Interviewer: One glutamate seems to define this site, sitting mid-helix among several others on an exposed acidic face. Which protein is this, and what are we starting from?

Designer: The target is phosphoribosyl-ATP pyrophosphohydrolase from Aminomonas paucivorans, an enzyme of histidine biosynthesis. The binder is a 94-residue helical miniprotein. Every structure and every binding outcome we discuss is computed, not measured in a laboratory.

Target sequence: MTDGFRSLVEDFHQAMGLPVDGSLTDRGLQALRLGLLREELEELEEAVQAYQESPDPSRAGALLKELADLQYVVTGYAVTFGLPLEEAFLRVHESNLTKRDPQGRPTVREDGKVLKGSHYRPPHLDDLMEAGR
Starting binder sequence: GEEEYARQLEAVTKYYREVGKVLYYFLALLSQPGLSPEEREAMIRFIRENVAFLKRQAAELKKSSSPRVRKKAAKLEAKADTIEEVLEMILAEQ

This is the structural model for those sequences.
Amino acid sequence: MTDGFRSLVEDFHQAMGLPVDGSLTDRGLQALRLGLLREELEELEEAVQAYQESPDPSRAGALLKELADLQYVVTGYAVTFGLPLEEAFLRVHESNLTKRDPQGRPTVREDGKVLKGSHYRPPHLDDLMEAGR
Amino acid sequence: GEEEYARQLEAVTKYYREVGKVLYYFLALLSQPGLSPEEREAMIRFIRENVAFLKRQAAELKKSSSPRVRKKAAKLEAKADTIEEVLEMILAEQ
């Protein structure tokens, strides 16, 4: 059925002989993955600028492609180091939802910043790392 | 004309960026077990030769009268430098 981003990117890494479940302390692998992330972010920025300068469907498609590439590389970091990113993402999402006040409304500062309400629960991810690394 | 020349320069700088992406792929392969000593040595040589190539091309593009091309040339050089640093870090881990 529909595979999540993790399984699709892991399949790609395995098919291409790319790293899977490497050590977080591997300095070369970390530098490699951070380099890829920086490069994809730069390409997205350029695609956004190109679209803003001259909007058209081709440039919108290029922007979307670069956004998808960035997601692919973020997911690839998790595959490379064996990180349970999907579960971590869910917990961050649930945590973000607790920024609301007791009436279910966000507490907002006059400059528009969403403040943490009295019921805020930060995400807790440590147990995920015991299973993954 | 000059517009066609500018498009050709943009295409060339885009091509050099894609070469850089291919080198990241080879760096990932080099970081894994399973390469024979001959494959490993050939891959290291390939990466180093292409890093040097990208740096030479960036240096030529920096001579452009176009500020846009010079900015892209500087980015290309920085990417080539990063690829070289990654290679050395991978080799130091092995």

Interviewer: So where does that glutamate fall, and what surrounds it?

Designer: It is the target's Glu43, with Glu39, Glu40, Glu42 and Glu46 nearby. In the starting model the binder's Arg17, Lys21, Lys75 and Lys79 bring positive charge to this face. Next to it lies a greasy patch that includes the target's Ala31, Leu32 and Leu36, and beyond that a loop with Leu18 and Pro19. Binder helices 1 and 3 cover all this.

Interviewer: Start with Tyr24, on binder helix 1. Does Y24F weaken predicted binding?

Designer: No, predicted binding looks unaffected. Tyr24 lies against the target's Leu32, Gly35 and Leu36, and Phe24 keeps all three contacts. The likely reason is that the ring does the work here and the hydroxyl adds little. The running best stays as it was, with Tyr24.

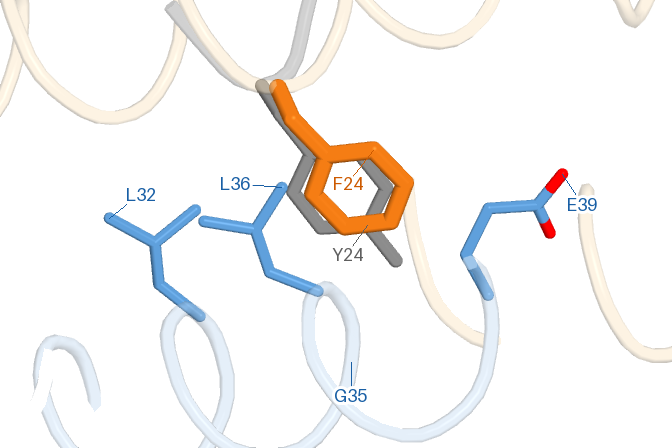
Close-up of Y24F, with the old side chain in gray, the new one in orange and the target's Leu32, Gly35, Leu36 and Glu39 in blue. Each close-up shows one of several predicted models, with close polar atoms joined by dashes; the text counts only contacts that most of the models share.

Interviewer: Same position, smaller side chain. Would the Y24V variant be predicted to bind weaker than the running best, or stronger?

Designer: Weaker, most likely, according to the model. Tyr24 covers Leu32, Gly35 and Leu36, whereas the valine variant has no reliably modelled placement, so its new contacts can't be read. Valine is apolar but much smaller than an aromatic ring, and probably covers too little of the patch. Tyr24 stays.

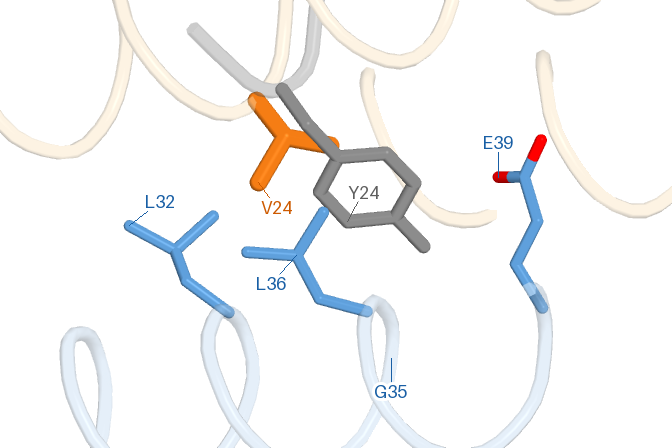
Close-up of Y24V beside the target's Leu32, Gly35, Leu36 and Glu39.

Interviewer: Next, three edits at once: Y24M, A28W and E93W. Is this variant predicted to be the better binder?

Designer: No, predicted far worse. Before the edits, Tyr24 covers the leucine patch, Ala28 on helix 1 touches the target's Pro19, and Glu93 on helix 3 sits near the target's Asp26, an unfavorable pairing of like charges. The model gives no trustworthy pose afterwards. One plausible problem is the bulk of tryptophan where a small alanine sat, but nothing here separates the three edits. None is kept.

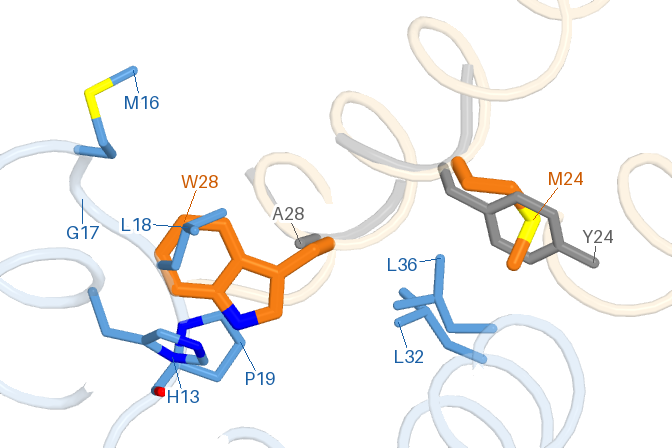
Close-up of Y24M and A28W, laid onto the earlier design's pose, with the target's His13, Met16, Gly17, Leu18, Pro19, Leu32 and Leu36.

Interviewer: One residue along helix 1 is Tyr25. Does Y25F weaken predicted binding?

Designer: Yes, it does, and by a large margin in the prediction. Tyr25 rests against the target's Met16 and Leu18, and the phenylalanine variant loses a dependable pose. Only a hydroxyl is removed, so that polar group seems to matter here, although the listed contacts show no hydrogen bond that would explain why. Tyr25 remains in the running best.

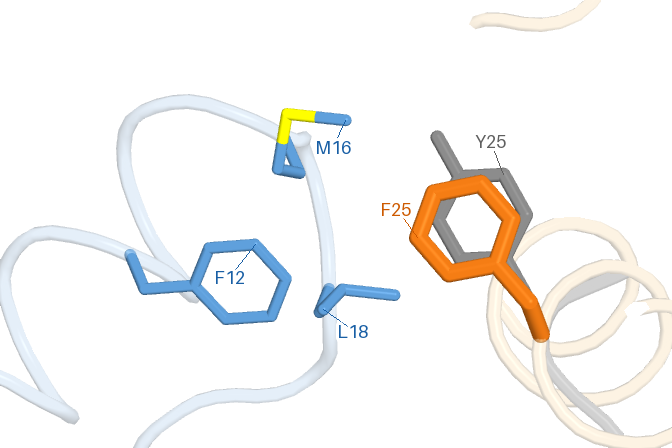
Close-up of Y25F near the target's Phe12, Met16 and Leu18.

Interviewer: Over to helix 3, where Val86 faces the target. Would the V86D variant be expected to bind weaker than the running best, or stronger?

Designer: Weaker, most likely, by the computed comparison. Val86 sits on the target's Ala31 and Leu32, both apolar, and the aspartate variant has no clear modelled pose. A charged side chain probably pays a price for being placed against a greasy surface. Val86 stays.

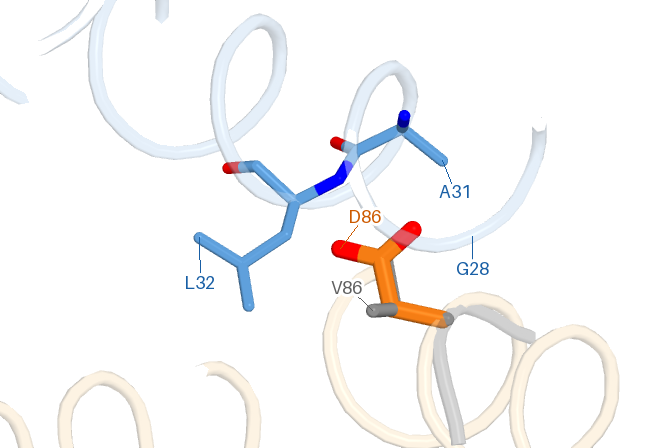
Close-up of V86D, laid onto the earlier design's pose, with the target's Gly28, Ala31 and Leu32.

Interviewer: And V86M, which keeps the position apolar? Is that variant predicted to be the better binder?

Designer: No, predicted comparable. Met86 holds the same two target residues, Ala31 and Leu32. Elsewhere, the binder's Tyr16 gains a hydrogen bond to Glu39 and Lys21 gains a salt bridge with Asp69, while Ala28 loses Pro19 and Lys79 loses its packing against Glu39. These gains and losses may roughly cancel. The running best keeps Val86.

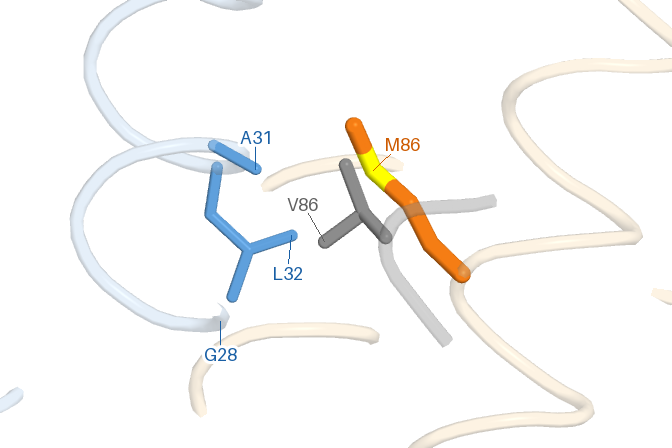
Close-up of V86M with the target's Gly28, Ala31 and Leu32.

Interviewer: Back to Ala28 on helix 1, this time alone. Does A28T weaken predicted binding?

Designer: Yes, it does, in the model. Ala28 makes a small apolar contact with the target's Pro19, and the threonine variant gives no pose worth reading in detail. Threonine is both larger and more polar, and either property could be unwelcome beside that proline. Ala28 is retained.

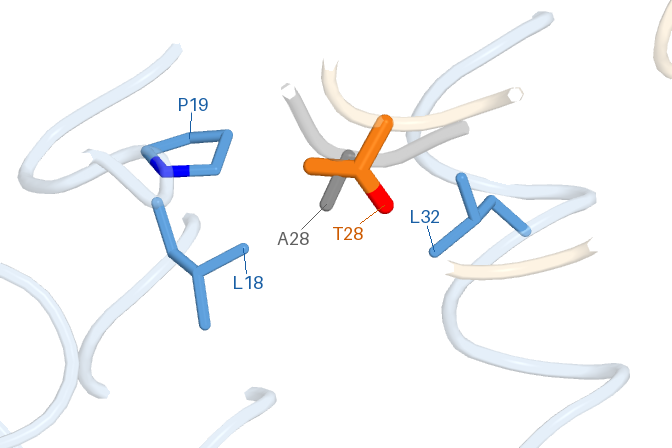
Close-up of A28T with the target's Leu18, Pro19 and Leu32.

Interviewer: Position 86 again, now with isoleucine. Would the V86I variant be predicted to bind weaker than the running best, or stronger?

Designer: Stronger, most likely, in the prediction. Ile86 touches the same Ala31 and Leu32 as valine did. Around it, the binder's Tyr25 also reaches Leu36 and Ala28 reaches Leu32, while Lys79 no longer packs against Glu39. The slightly larger apolar side chain may fill the patch better, though methionine's level result says size is not the whole story. V86I is carried forward into the running best.

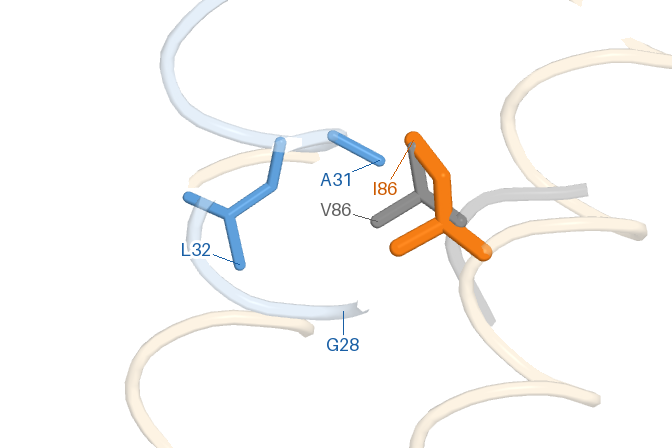
Close-up of V86I with the target's Gly28, Ala31 and Leu32.

Interviewer: Another set of three, on top of that: E18Q on helix 1, with V69I and I90F on helix 3. Is this variant predicted to be the better binder?

Designer: Yes, predicted better. Glu18 sat near the target's Glu43, like charge against like, and Gln18 is neutral and only grazes it. Residue 69 has no steady target contact before or after. Ile90 had slight contact with Gly28 and Leu32, while Phe90 covers both properly. Lys72 gains a salt bridge with Glu46, but Lys75 loses one with Glu42 and Arg17 loses its packing on Glu43. Less repulsion and more apolar cover could both help, but the edits came together, so none earns the credit alone. All three are carried forward.

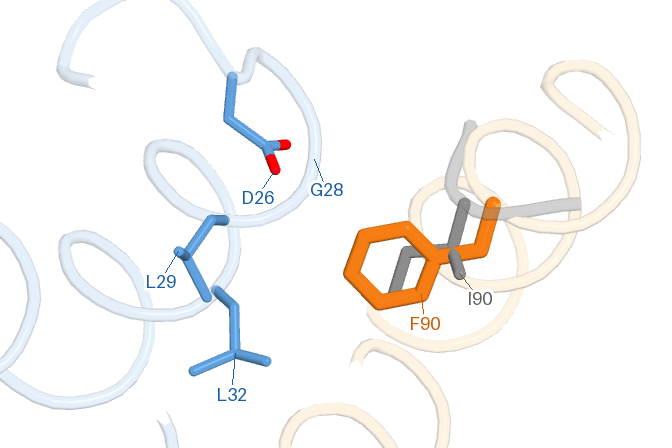
Close-up of I90F with the target's Asp26, Gly28, Leu29 and Leu32.

Interviewer: Gln32 sits in the loop after helix 1. Does Q32M weaken predicted binding?

Designer: Yes, it does, as modelled. Gln32 lies against the target's Pro19. Met32 gives that up for faint contact with Met16 and Gly17, and Ala28 loses its touch on Leu32. Greater greasiness evidently doesn't make up for the lost contacts. Gln32 stays.

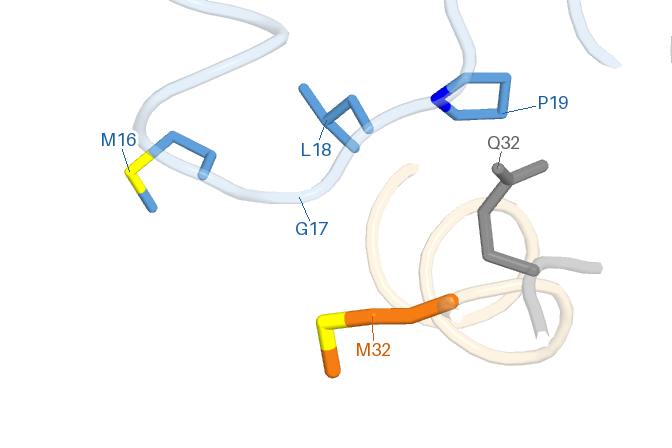
Close-up of Q32M with the target's Met16, Gly17, Leu18 and Pro19.

Interviewer: Phe90 is now part of the running best. Would the F90W variant be expected to bind weaker than that, or stronger?

Designer: Weaker, most likely, by prediction. Phe90 covers the target's Gly28 and Leu32, while Trp90 keeps only Gly28. Glu93 also moves out of its awkward closeness to Asp26, which ought to help, yet the overall result still falls. The larger ring system probably fits this spot less well. Phe90 is kept.

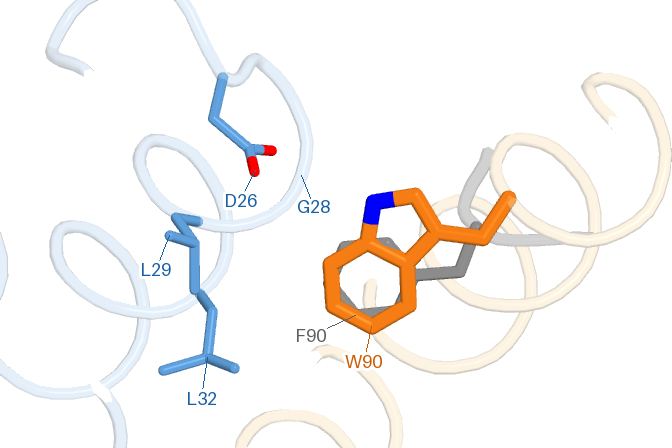
Close-up of F90W with the target's Asp26, Gly28, Leu29 and Leu32.

Interviewer: Gly20, on helix 1, has no steady contact with the target. Is the G20K variant predicted to be the better binder?

Designer: Yes, predicted better. Lys20 packs against the target's Glu39 and Glu43 and forms salt bridges with both. Tyr16 gains a hydrogen bond to Glu39. In exchange, Arg17 gives up salt bridges with Glu39 and Glu42 but packs on Glu43 again, and Lys21 no longer packs on Glu39. A new positive charge facing an acidic surface is the natural explanation. G20K joins the running best.

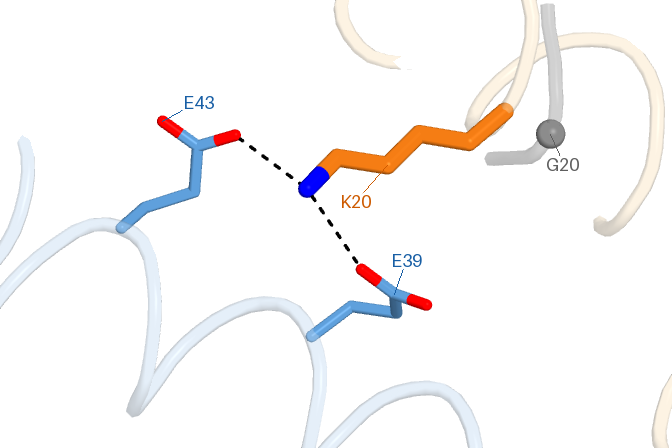
Close-up of G20K with the target's Glu39 and Glu43.

Interviewer: Now helix 2, and Ala52. Does A52E weaken predicted binding?

Designer: No, predicted binding looks unaffected. Neither Ala52 nor Glu52 has a steady contact with the target, so the added charge probably lies too far away to matter. The running best keeps Ala52.

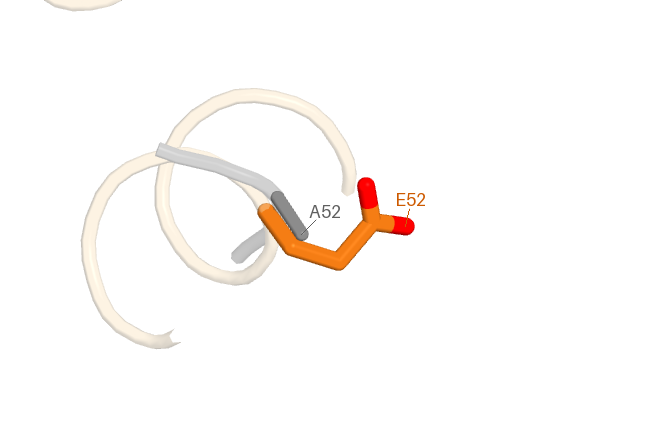
Close-up of A52E, with no target residue near enough to be drawn.

Interviewer: Three more together: Y16Q and L27M on helix 1, and I86V on helix 3. Would this variant be predicted to bind weaker than the running best, or stronger?

Designer: Much weaker, most likely, in the model. Tyr16 packs on the target's Glu39 and hydrogen-bonds to it, while Gln16 bonds to Glu46 instead. Leu27 only grazed Leu32, but Met27 spreads over Pro19, Leu29, Leu32, Arg33 and Leu36. Val86 touches Gly28 and Leu32 rather than Ala31 and Leu32. The whole pose shifts, and Arg17 loses its contacts with Glu43 and Glu46. That lost charge pairing may be costly despite the added apolar contact, but the edits can't be separated. None is kept.

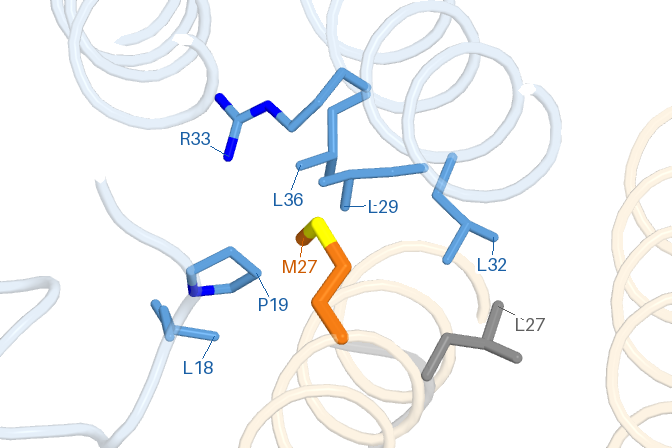
Close-up of L27M with the target's Leu18, Pro19, Leu29, Leu32, Arg33 and Leu36.

Interviewer: Another trio: G1S at the very start of the chain, Q32R in the loop, and I86V. Is this variant predicted to be the better binder?

Designer: No, predicted worse. Residue 1 has no steady target contact either way. Gln32 touches Pro19, while Arg32 touches Leu18 and Pro19 and its side chain hydrogen-bonds to the backbone of the target's Gly17. Val86 keeps Ala31 and Leu32. On contacts alone this looks no poorer, so they don't explain the drop. The return to valine at 86 may contribute, given the earlier gain from isoleucine, but the trio can't be untangled. The running best is unchanged.

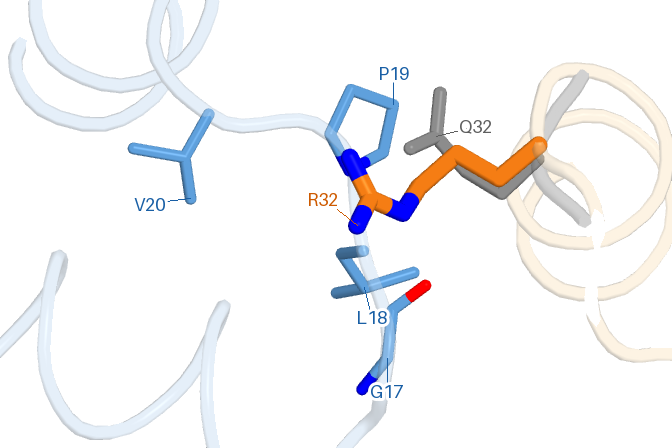
Close-up of Q32R with the target's Gly17, Leu18, Pro19 and Val20.

Interviewer: Arg17 keeps coming up. Does R17E weaken predicted binding?

Designer: Yes, it does, in the computed comparison. Arg17 packs on the target's Glu43 and forms salt bridges with Glu43 and Glu46. Glu17 faces the same two residues with the same charge they carry, so attraction very likely becomes repulsion. Arg17 stays.

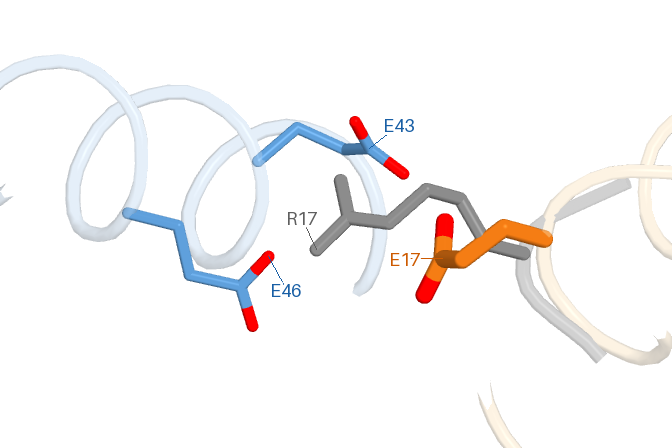
Close-up of R17E with the target's Glu43 and Glu46.

Interviewer: And S31Q on helix 1, combined with K79L and I86W on helix 3? Would that variant be expected to bind weaker than the running best, or stronger?

Designer: Far weaker, most likely, by prediction. Ser31 lightly touches Pro19 and Leu29, Lys79 forms salt bridges with Glu39 and Glu42, and Ile86 covers Ala31 and Leu32. No dependable pose survives the edits. Leucine can't replace the charge of Lys79, which may be part of the trouble, but the three edits are not tested apart. All are dropped.

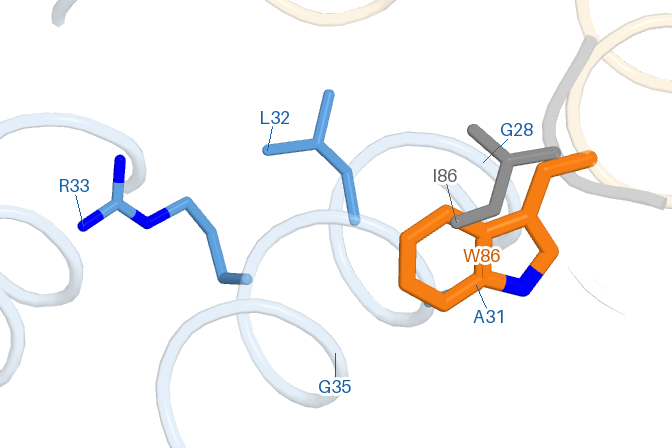
Close-up of I86W, laid onto the earlier design's pose, with the target's Gly28, Ala31, Leu32, Arg33 and Gly35.

Interviewer: Which design stands as the overall best, then?

Designer: The one carrying V86I, E18Q, V69I, I90F and G20K. It is predicted to bind far better than the start, through a confidently modelled interface.

Best design sequence: GEEEYARQLEAVTKYYRQVKKVLYYFLALLSQPGLSPEEREAMIRFIRENVAFLKRQAAELKKSSSPRIRKKAAKLEAKADTIEEILEMFLAEQ

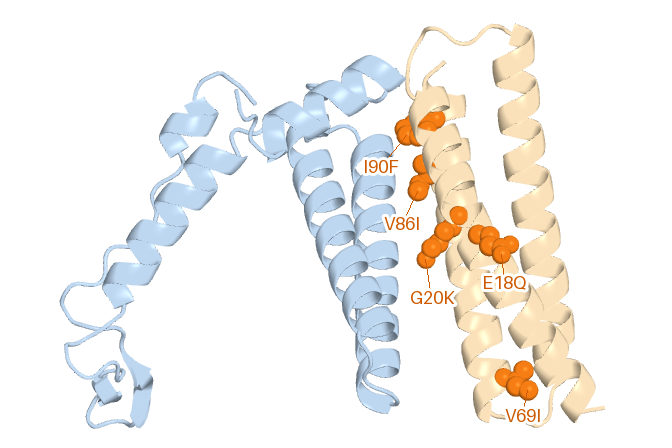
The whole complex of the best design, with the target in pale blue, the binder in pale orange and the side chains that differ from the start as orange spheres.

Interviewer: What does this target want from a binder?

Designer: The predictions favor positive charge facing the acidic helix. Arg17 and Lys20 have the clearest support, since each was tested alone. Lys75 and Lys79 also form salt bridges there, but Lys79 was replaced only within a group and Lys75 never was. Tyr16 bonds to Glu39, and its replacement too was tested only in company.

Against the apolar patch, the predictions favor an aromatic ring at 24, where tyrosine and phenylalanine are level and valine falls short. At 86 they favor isoleucine over valine, with methionine no better than valine and aspartate worse. At 90, phenylalanine beats tryptophan, though its gain over isoleucine came alongside other edits.

Near the loop, the advice is to keep Tyr25 with its hydroxyl, a small Ala28 and Gln32. What to avoid is negative charge facing the glutamates, charge against the leucines, and the assumption that a bulkier side chain or a longer list of contacts means tighter predicted binding.